# Designing a minibinder for a ProQ/FinO domain protein

The target is a ProQ/FinO domain protein from unclassified Zobellviridae.

Target sequence: MTLKGFRNYKRNIATLLSEFPMLLGTKDNPNVLSVGVLDDIKEHSAIPNYILKDVLNVWCSRIEYHRSMVSKGAFRWIDYSGVKPVLRVGKLPQSRKVWAWSQLGKRALNNPNVVVKYELYKLDNPLEQPRW

Starting binder sequence: MSVTEDQYREFLEEFGLDAADVEGFLAGMRAAAAGKESISVDDPAFLQAFSEQVKKVDKDGDFDLLYDIILSRLRKFLRERQ

Co-folded model of the target and the binder:
């Protein structure tokens, strides 16, 4: 990703957070998204579909997103099949929480700025830590 | 893997940073190199100065993401020229 790409991401994610605040949550406290969420929202966003995929990929790669996978244990989507859109919530499988802890560990190994956040997340989530 | 000031300037300008930010990264590199012509990009002094300058580029708290982006691109830039 280039600097222009990073700045475009920041502009587009601000738009997406405005469009779907209850779905996405906030920058520092994001909600976990269902696997199929792109298909649910692609017709309801001002962001072009190909850009939307890239924006969500970056958003879901953040340490705060992985922290939410561990701490919240739930994923969200919007159901547009009825008269009004309805926010839905499902239980995040334990395997996804284990995967998220692995991602947090990898990030901490490669980025000293992440180590501090990772250690704080372990203190906040002692029962959800990997057993290895 | 080592970087010179000339290589670092070339990379930082290609990445698209404005002149003030480029000079900030270079000042940090010069301080970390302590008079040497080059410094390893894995050197703790380099990485510390690099991290501090990244925080100035992105004040919104996405500097963890930007740190990884710039450092990965710098390593790729250096590999491709060696």
């Amino acid at each position: 990703m280039t600097l222009k790409g990073f700045r475009n991401y920041k502009r587009n994610i601000a738009t997406l957070l405005s469009e779907f605040p209850m779905l996405l949550g906030t920058k520092d406290n994001p909600n976990v998204l269902s696997v199929g969420v792109l298909d649910d929202i692609k017709e309801h966003s001002a962001i072009p579909n190909y850009i939307l995929k890239d924006v969500l990929n970056v958003w879901c790669s953040r340490i705060e997103y992985h922290r939410s996978m561990v701490s919240k244990g739930a994923f969200r989507w919007i159901d547009y099949s009825g008269v009004k859109p309805v926010l839905r919530v499902g239980k995040l499988p334990q395997s996804r929480k284990v995967w998220a802890w692995s991602q947090l560990g990898k990030r901490a190994l490669n980025n000293p700025n992440v180590v501090v956040k990772y250690e704080l997340y372990k203190l906040d989530n002692p029962l959800e830590q990997p057993r290895w | 893997m080592s970087v010179t000031e000339d290589q670092y300037r070339e990379f930082l300008e290609e990445f698209g940073l404005d002149a003030a930010d480029v000079e900030g990264f270079l000042a940090g590199m010069r301080a970390a190199a302590a008079g040497k012509e080059s410094i390893s990009v894995d050197d703790p002094a380099f990485l510390q100065a690099f991290s501090e300058q990244v925080k100035k580029v992105d004040k919104d708290g996405d500097f963890d993401l930007l740190y990884d982006i710039i450092l990965s691109r710098l390593r790729k830039f250096l590999r491709e020229r060696q």

All structures and binding effects here are computed predictions, not laboratory measurements.

## Helix 4 and the loop before it

What does the binder mutation Y67F do in helix 4, where the tyrosine rests against target N111 and P112? Predicted binding is essentially unchanged. Phenylalanine keeps those contacts and adds target N110, so the hydroxyl seems dispensable. The starting design stays.

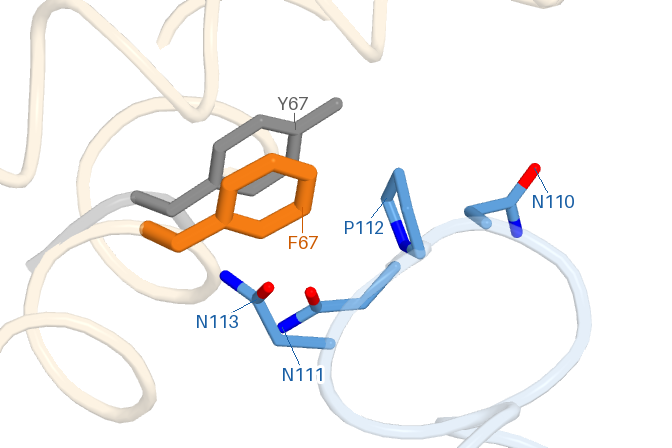
Y67F beside target N110, N111, P112 and N113, with the old side chain gray, the new one orange and target residues blue. Only one of the repeated predictions is pictured each time, with dashes for its possible hydrogen bonds; the description keeps to bonds found in a majority of the models.

How does D60F fare, replacing a loop aspartate that forms a salt bridge with target K10 and a backbone hydrogen bond with target K27? It outperforms the start in silico and becomes the best design so far. The ring lies against target F6, R7 and K10, while binder G61 takes over the bond to K27. Covering an aromatic ring and the carbon stems of basic side chains probably outweighs the salt bridges lost from binder positions 58 and 60.

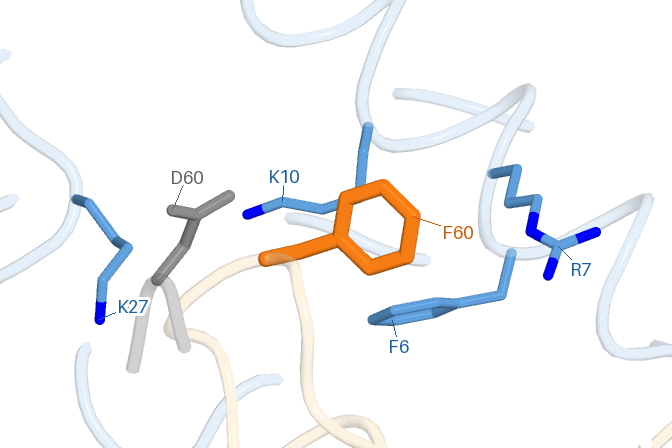
D60F with target F6, R7, K10 and K27.

What follows from D62Q, given that this loop aspartate pairs with target K10 and touches target K27, near the like-charged target E64? The predicted effect is strongly negative, and the mutant has no reliable placement on the target. A negative charge beside these lysines may help anchor the loop.

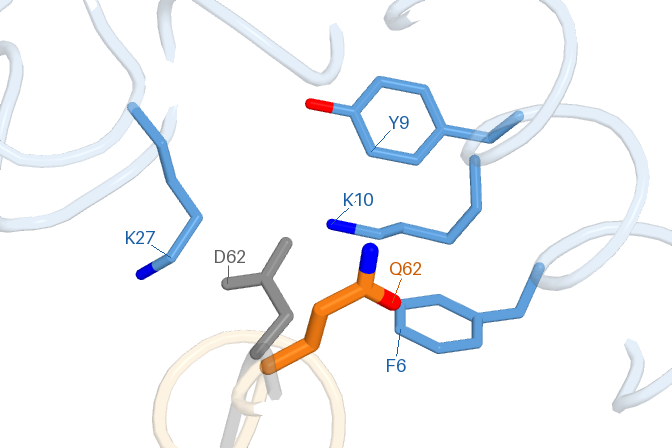
D62Q laid onto the earlier design's pose, with target F6, Y9, K10 and K27.

## Helices 1, 3 and 4 and adjoining loops

What about E14Q/D64V, where E14 in helix 1 grazes target T2, and D64 in helix 4 meets target I63 near target E64? This mutant is expected to be a much weaker binder, with no dependable pose. Both mutations remove negative charge facing a largely basic target, but their effects cannot be separated.

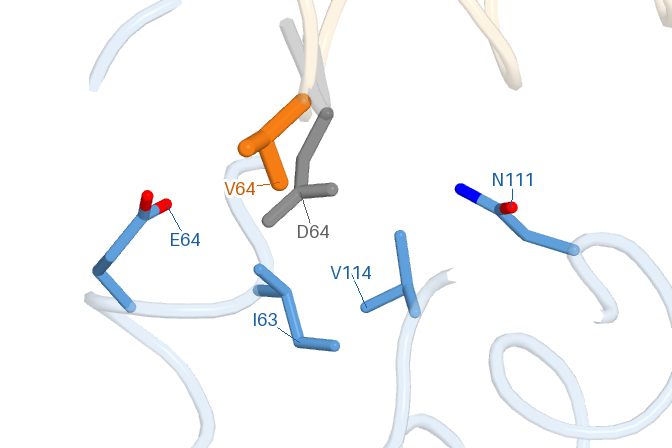
D64V laid onto the earlier design's pose, with target I63, E64, N111 and V114.

How does G16N play out at a loop glycine that only brushes target L3? Predicted binding is far weaker, and no convincing complex emerges. So faint a contact does not explain this, though the loop may need glycine's backbone freedom.

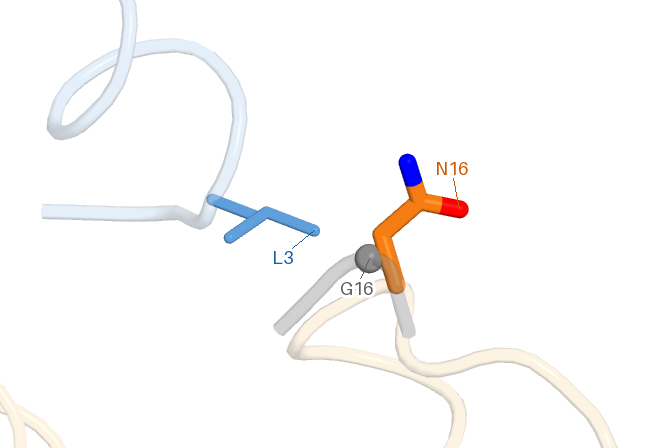
G16N near target L3.

What happens with Q48R in helix 3, where the glutamine has no lasting contact with the target? The predicted effect is about neutral. Arginine finds no steady partner either, which likely explains the indifference, and the D60F design stays.

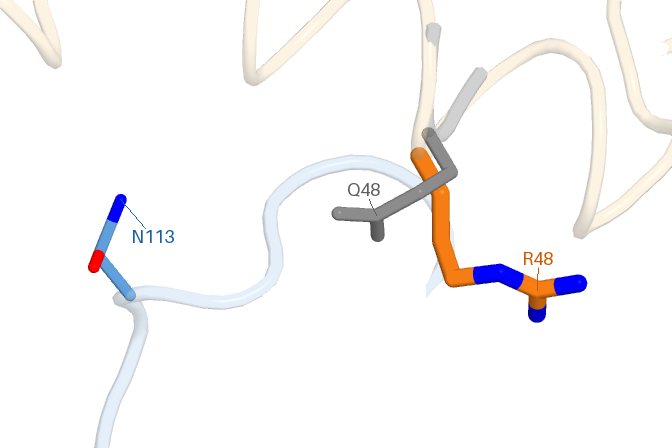
Q48R with target N113.

And L47E, at a helix 3 leucine that leans on target P112? It underperforms in silico. Glutamate still reaches P112, and binder D68 gains a hydrogen bond to target N111, but the bonds from binder G61 to target K27 and from binder Y67 and R75 to target N110 disappear. A charge beside the nonpolar proline may shift the binder's seating.

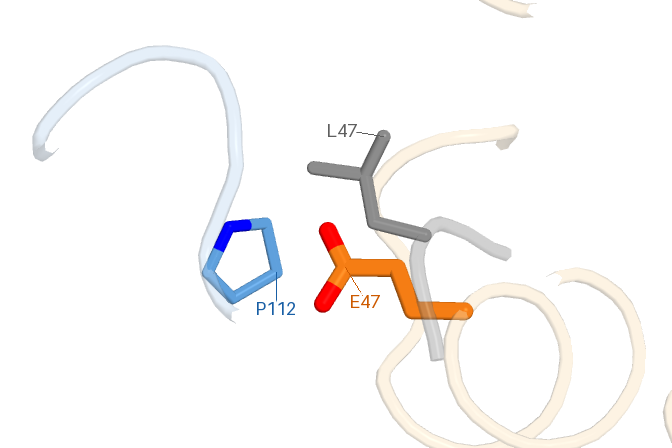
L47E beside target P112.

What comes of F15Y/Y67H? F15 in helix 1 covers target T2 and L3 and bonds backbone to backbone with L3, while Y67 touches target N110 and N111 and hydrogen-bonds to the N110 backbone. Predicted binding is weaker. Y15 trades the L3 bond for one to the target M1 backbone, and H67 keeps its bond but loses the packing against N110. Either shift toward polarity could be responsible.

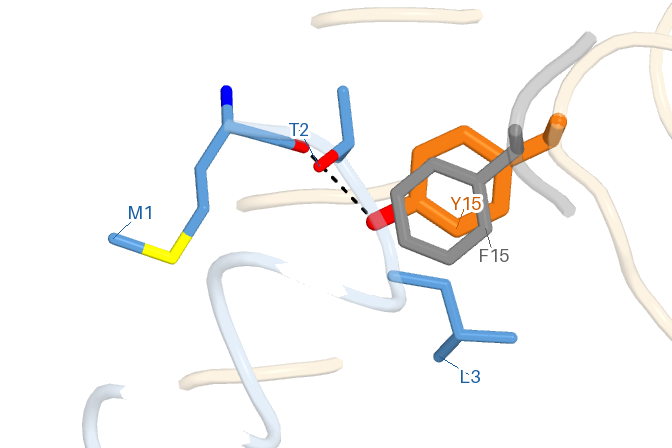
F15Y with target M1, T2 and L3.

Where does G61A/Y67Q lead, changing the loop glycine whose backbone bonds to target K27 and the tyrosine on target N110 and N111? The mutant badly underperforms in silico, and its position on the target is uncertain. Alanine may strain the loop, or glutamine may replace the ring poorly.

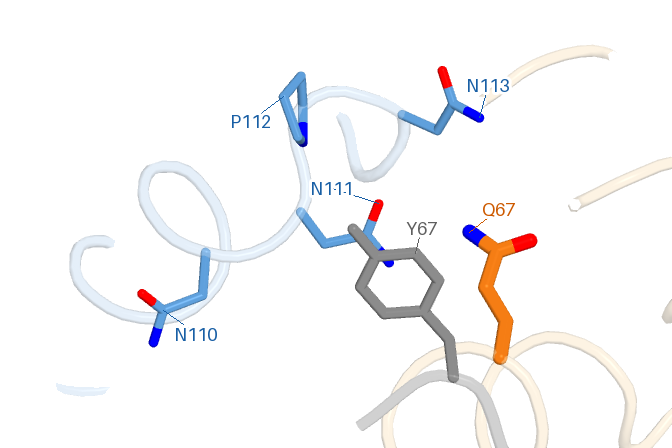
Y67Q with target N110, N111, P112 and N113.

What is the effect of L66M in helix 4, where leucine sits against target F6? A weaker binder is expected. Methionine touches the same residue, so the contacts offer no explanation, although branched leucine may fit more snugly. Only D60F has been carried forward so far.

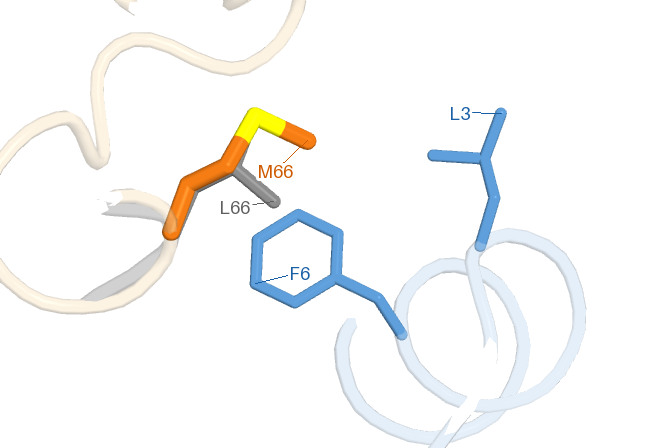
L66M with target L3 and F6.

## Around target F6 and K10, and neighbouring sites

How does F60W/Y67F compare, with F60 lying on target F6, R7 and K10, and Y67 engaging target N110 and N111? The predicted effect is positive, and both mutations enter the best design so far. Tryptophan extends the covered patch to target L3, while F67 gives up the hydrogen bond to N110 and adds target P112. Y67F alone was neutral earlier, which hints that the larger ring at 60 helps, but F60W is not tested alone.

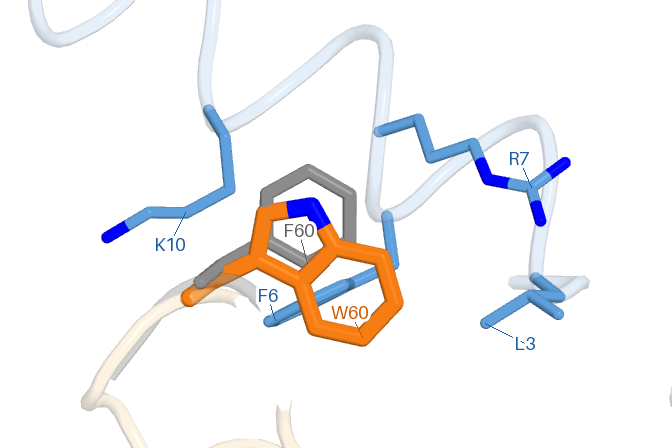
F60W with target L3, F6, R7 and K10.

What does E14D/F63L bring, when E14 only skims target T2 and F63 in helix 4 only skims target N111 and N113? Predicted binding is much weaker. D14 has no steady partner, and L63 meets target E64. Despite new salt bridges elsewhere, binder W60 leaves target L3 and F6, and binder F15 loses its backbone bond to L3. Either mutation may have moved the binder off this nonpolar patch.

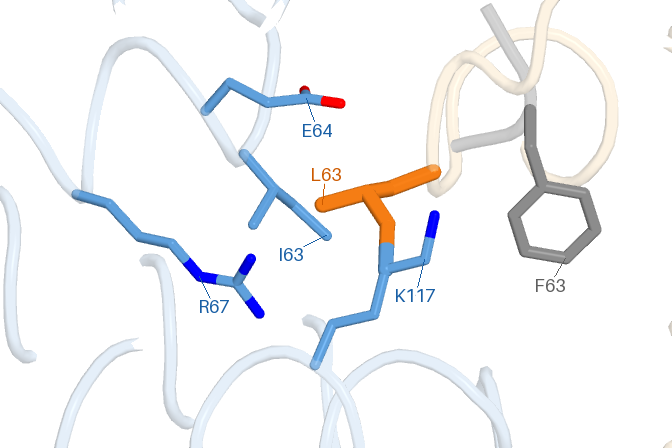
F63L with the old binder laid onto the new pose, showing target I63, E64, R67 and K117.

How does W60D/R75K turn out, replacing the tryptophan on target L3, F6, R7 and K10 and the helix 4 arginine that hydrogen-bonds to target N110? It underperforms in silico by a wide margin. D60 regains its links to target K10 and K27 but leaves L3, F6 and R7, and K75 hardly reaches N110. Losing the ring probably hurts, and the shorter lysine may add to the cost.

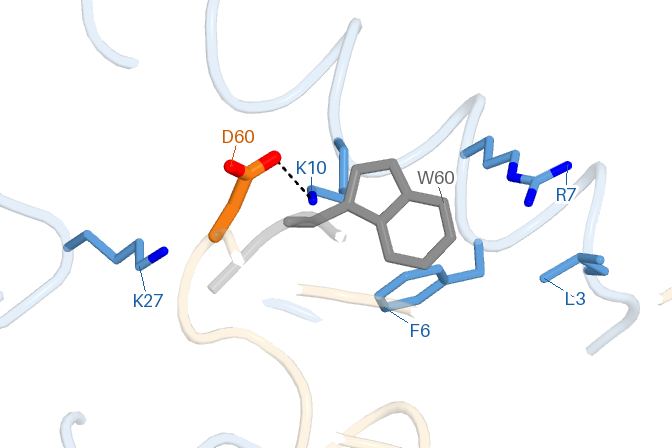
W60D with target L3, F6, R7, K10 and K27.

What does D62S do at the aspartate that pairs with target K10 and touches target K27? The mutant is expected to be a far weaker binder. Serine keeps only a hydrogen bond to K10. Both neutral replacements at 62 fare poorly, which suggests that the charge itself matters.

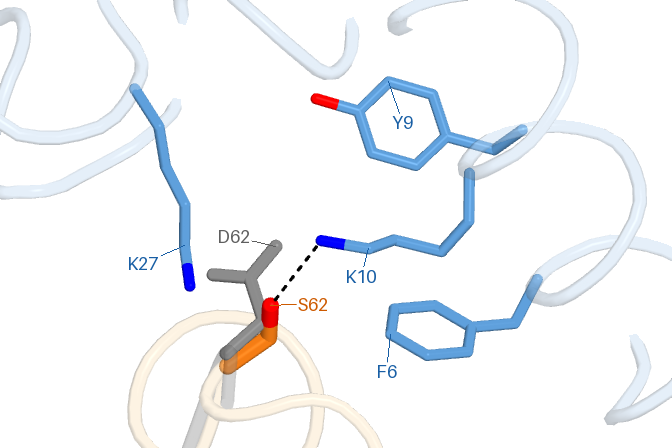
D62S with target F6, Y9, K10 and K27.

And L65D, at the helix 4 leucine nestled among target F6, Y9, V58 and R62? The predicted effect is strongly negative. Aspartate still touches F6 and R62, but loses Y9 and V58 and sits near the acidic target E64. Burying a charge in this mostly nonpolar pocket is probably costly.

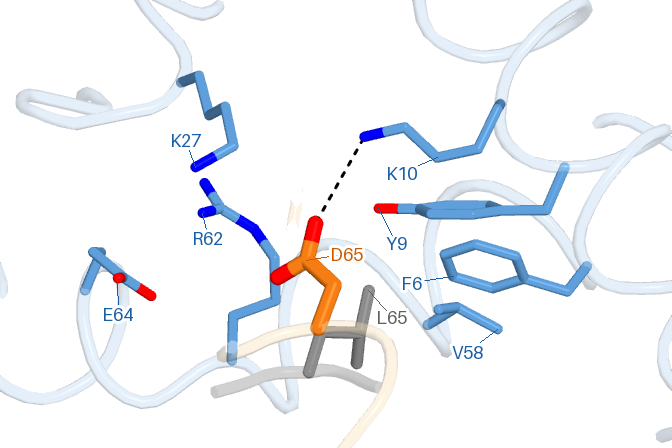
L65D with target F6, Y9, K10, K27, V58, R62 and E64.

## The target's N-terminal segment

What results from R73E in helix 4, where arginine makes only glancing contact with target M1? Predicted binding is stronger, and this becomes the best design so far. Glutamate lies against M1 and hydrogen-bonds to its backbone. An acid plausibly suits the positively charged start of the chain, though that charge would be absent if this domain belongs to a longer chain.

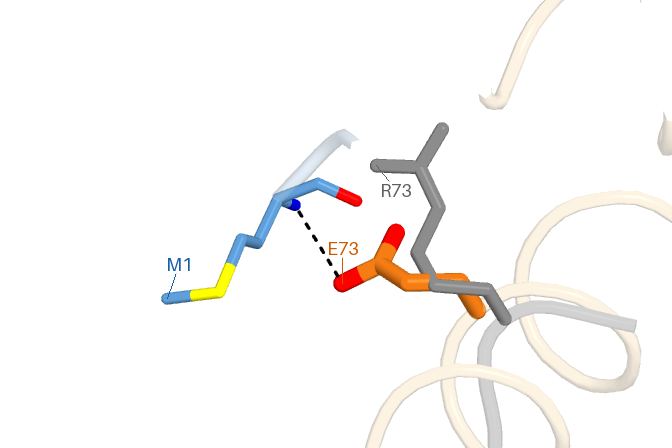
R73E beside target M1.

How does W60E fare in place of the tryptophan spanning target L3, F6, R7 and K10? It underperforms in silico. Glutamate forms a salt bridge with K10 and a backbone bond to target K27, but abandons L3, F6 and R7. As with aspartate, charge pairing seems a poor exchange for aromatic coverage.

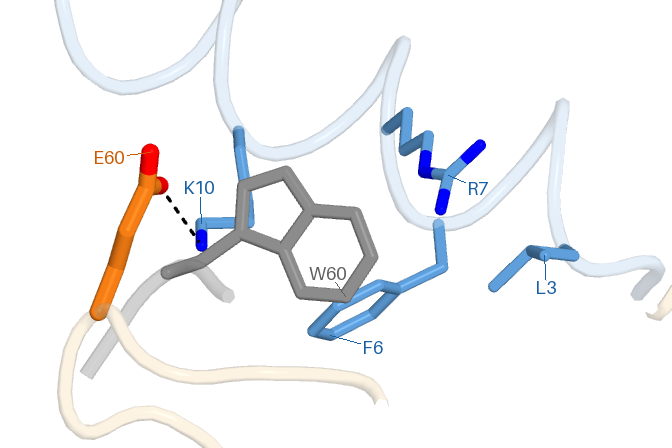
W60E with target L3, F6, R7 and K10.

What about F15M/E73F, where F15 covers target M1, T2 and L3, and E73 touches M1 and bonds to its backbone? A much weaker binder is expected. M15 keeps its backbone bond to L3 but packs only against T2, and F73 touches M1 without a hydrogen bond. Either loss could matter.

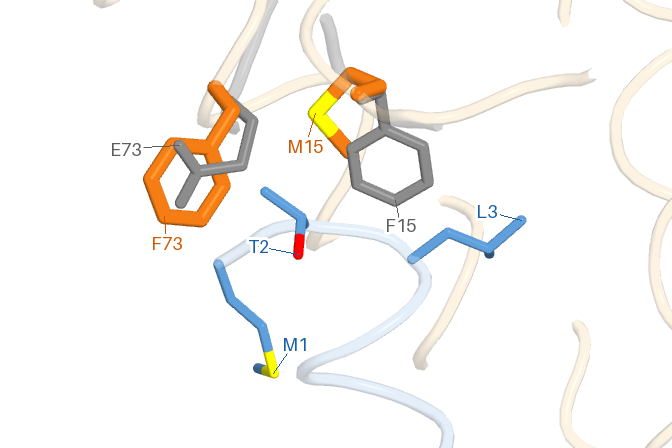
F15M/E73F with target M1, T2 and L3.

## What this target wants

The best design overall carries D60W/Y67F/R73E. Its predicted binding is far stronger than that of the start, and its interface is modelled with confidence.

Final binder sequence: MSVTEDQYREFLEEFGLDAADVEGFLAGMRAAAAGKESISVDDPAFLQAFSEQVKKVDKWGDFDLLFDIILSELRKFLRERQ

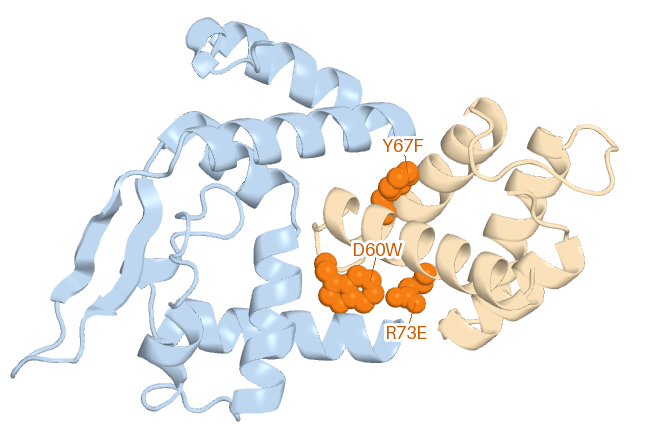
The final complex, with the target pale blue, the binder pale orange and side chains that differ from the start as orange spheres.

The predictions favor nonpolar coverage around target F6: a large aromatic at binder position 60, and leucines at 65 and 66. They favor acids at particular spots, with binder D62 paired to target K10 and binder E73 beside target M1. Near target N110 to P112, they favor leucine at binder 47 and accept phenylalanine or tyrosine at 67.

Binder F15, G61, F63, D64 and R75 also line the interface and seem worth keeping, although each was changed only alongside another mutation. Binder D68, paired with target R107, is untested. The predictions argue against acids at binder 47, 60 or 65, neutral residues at 62, and asparagine in place of G16.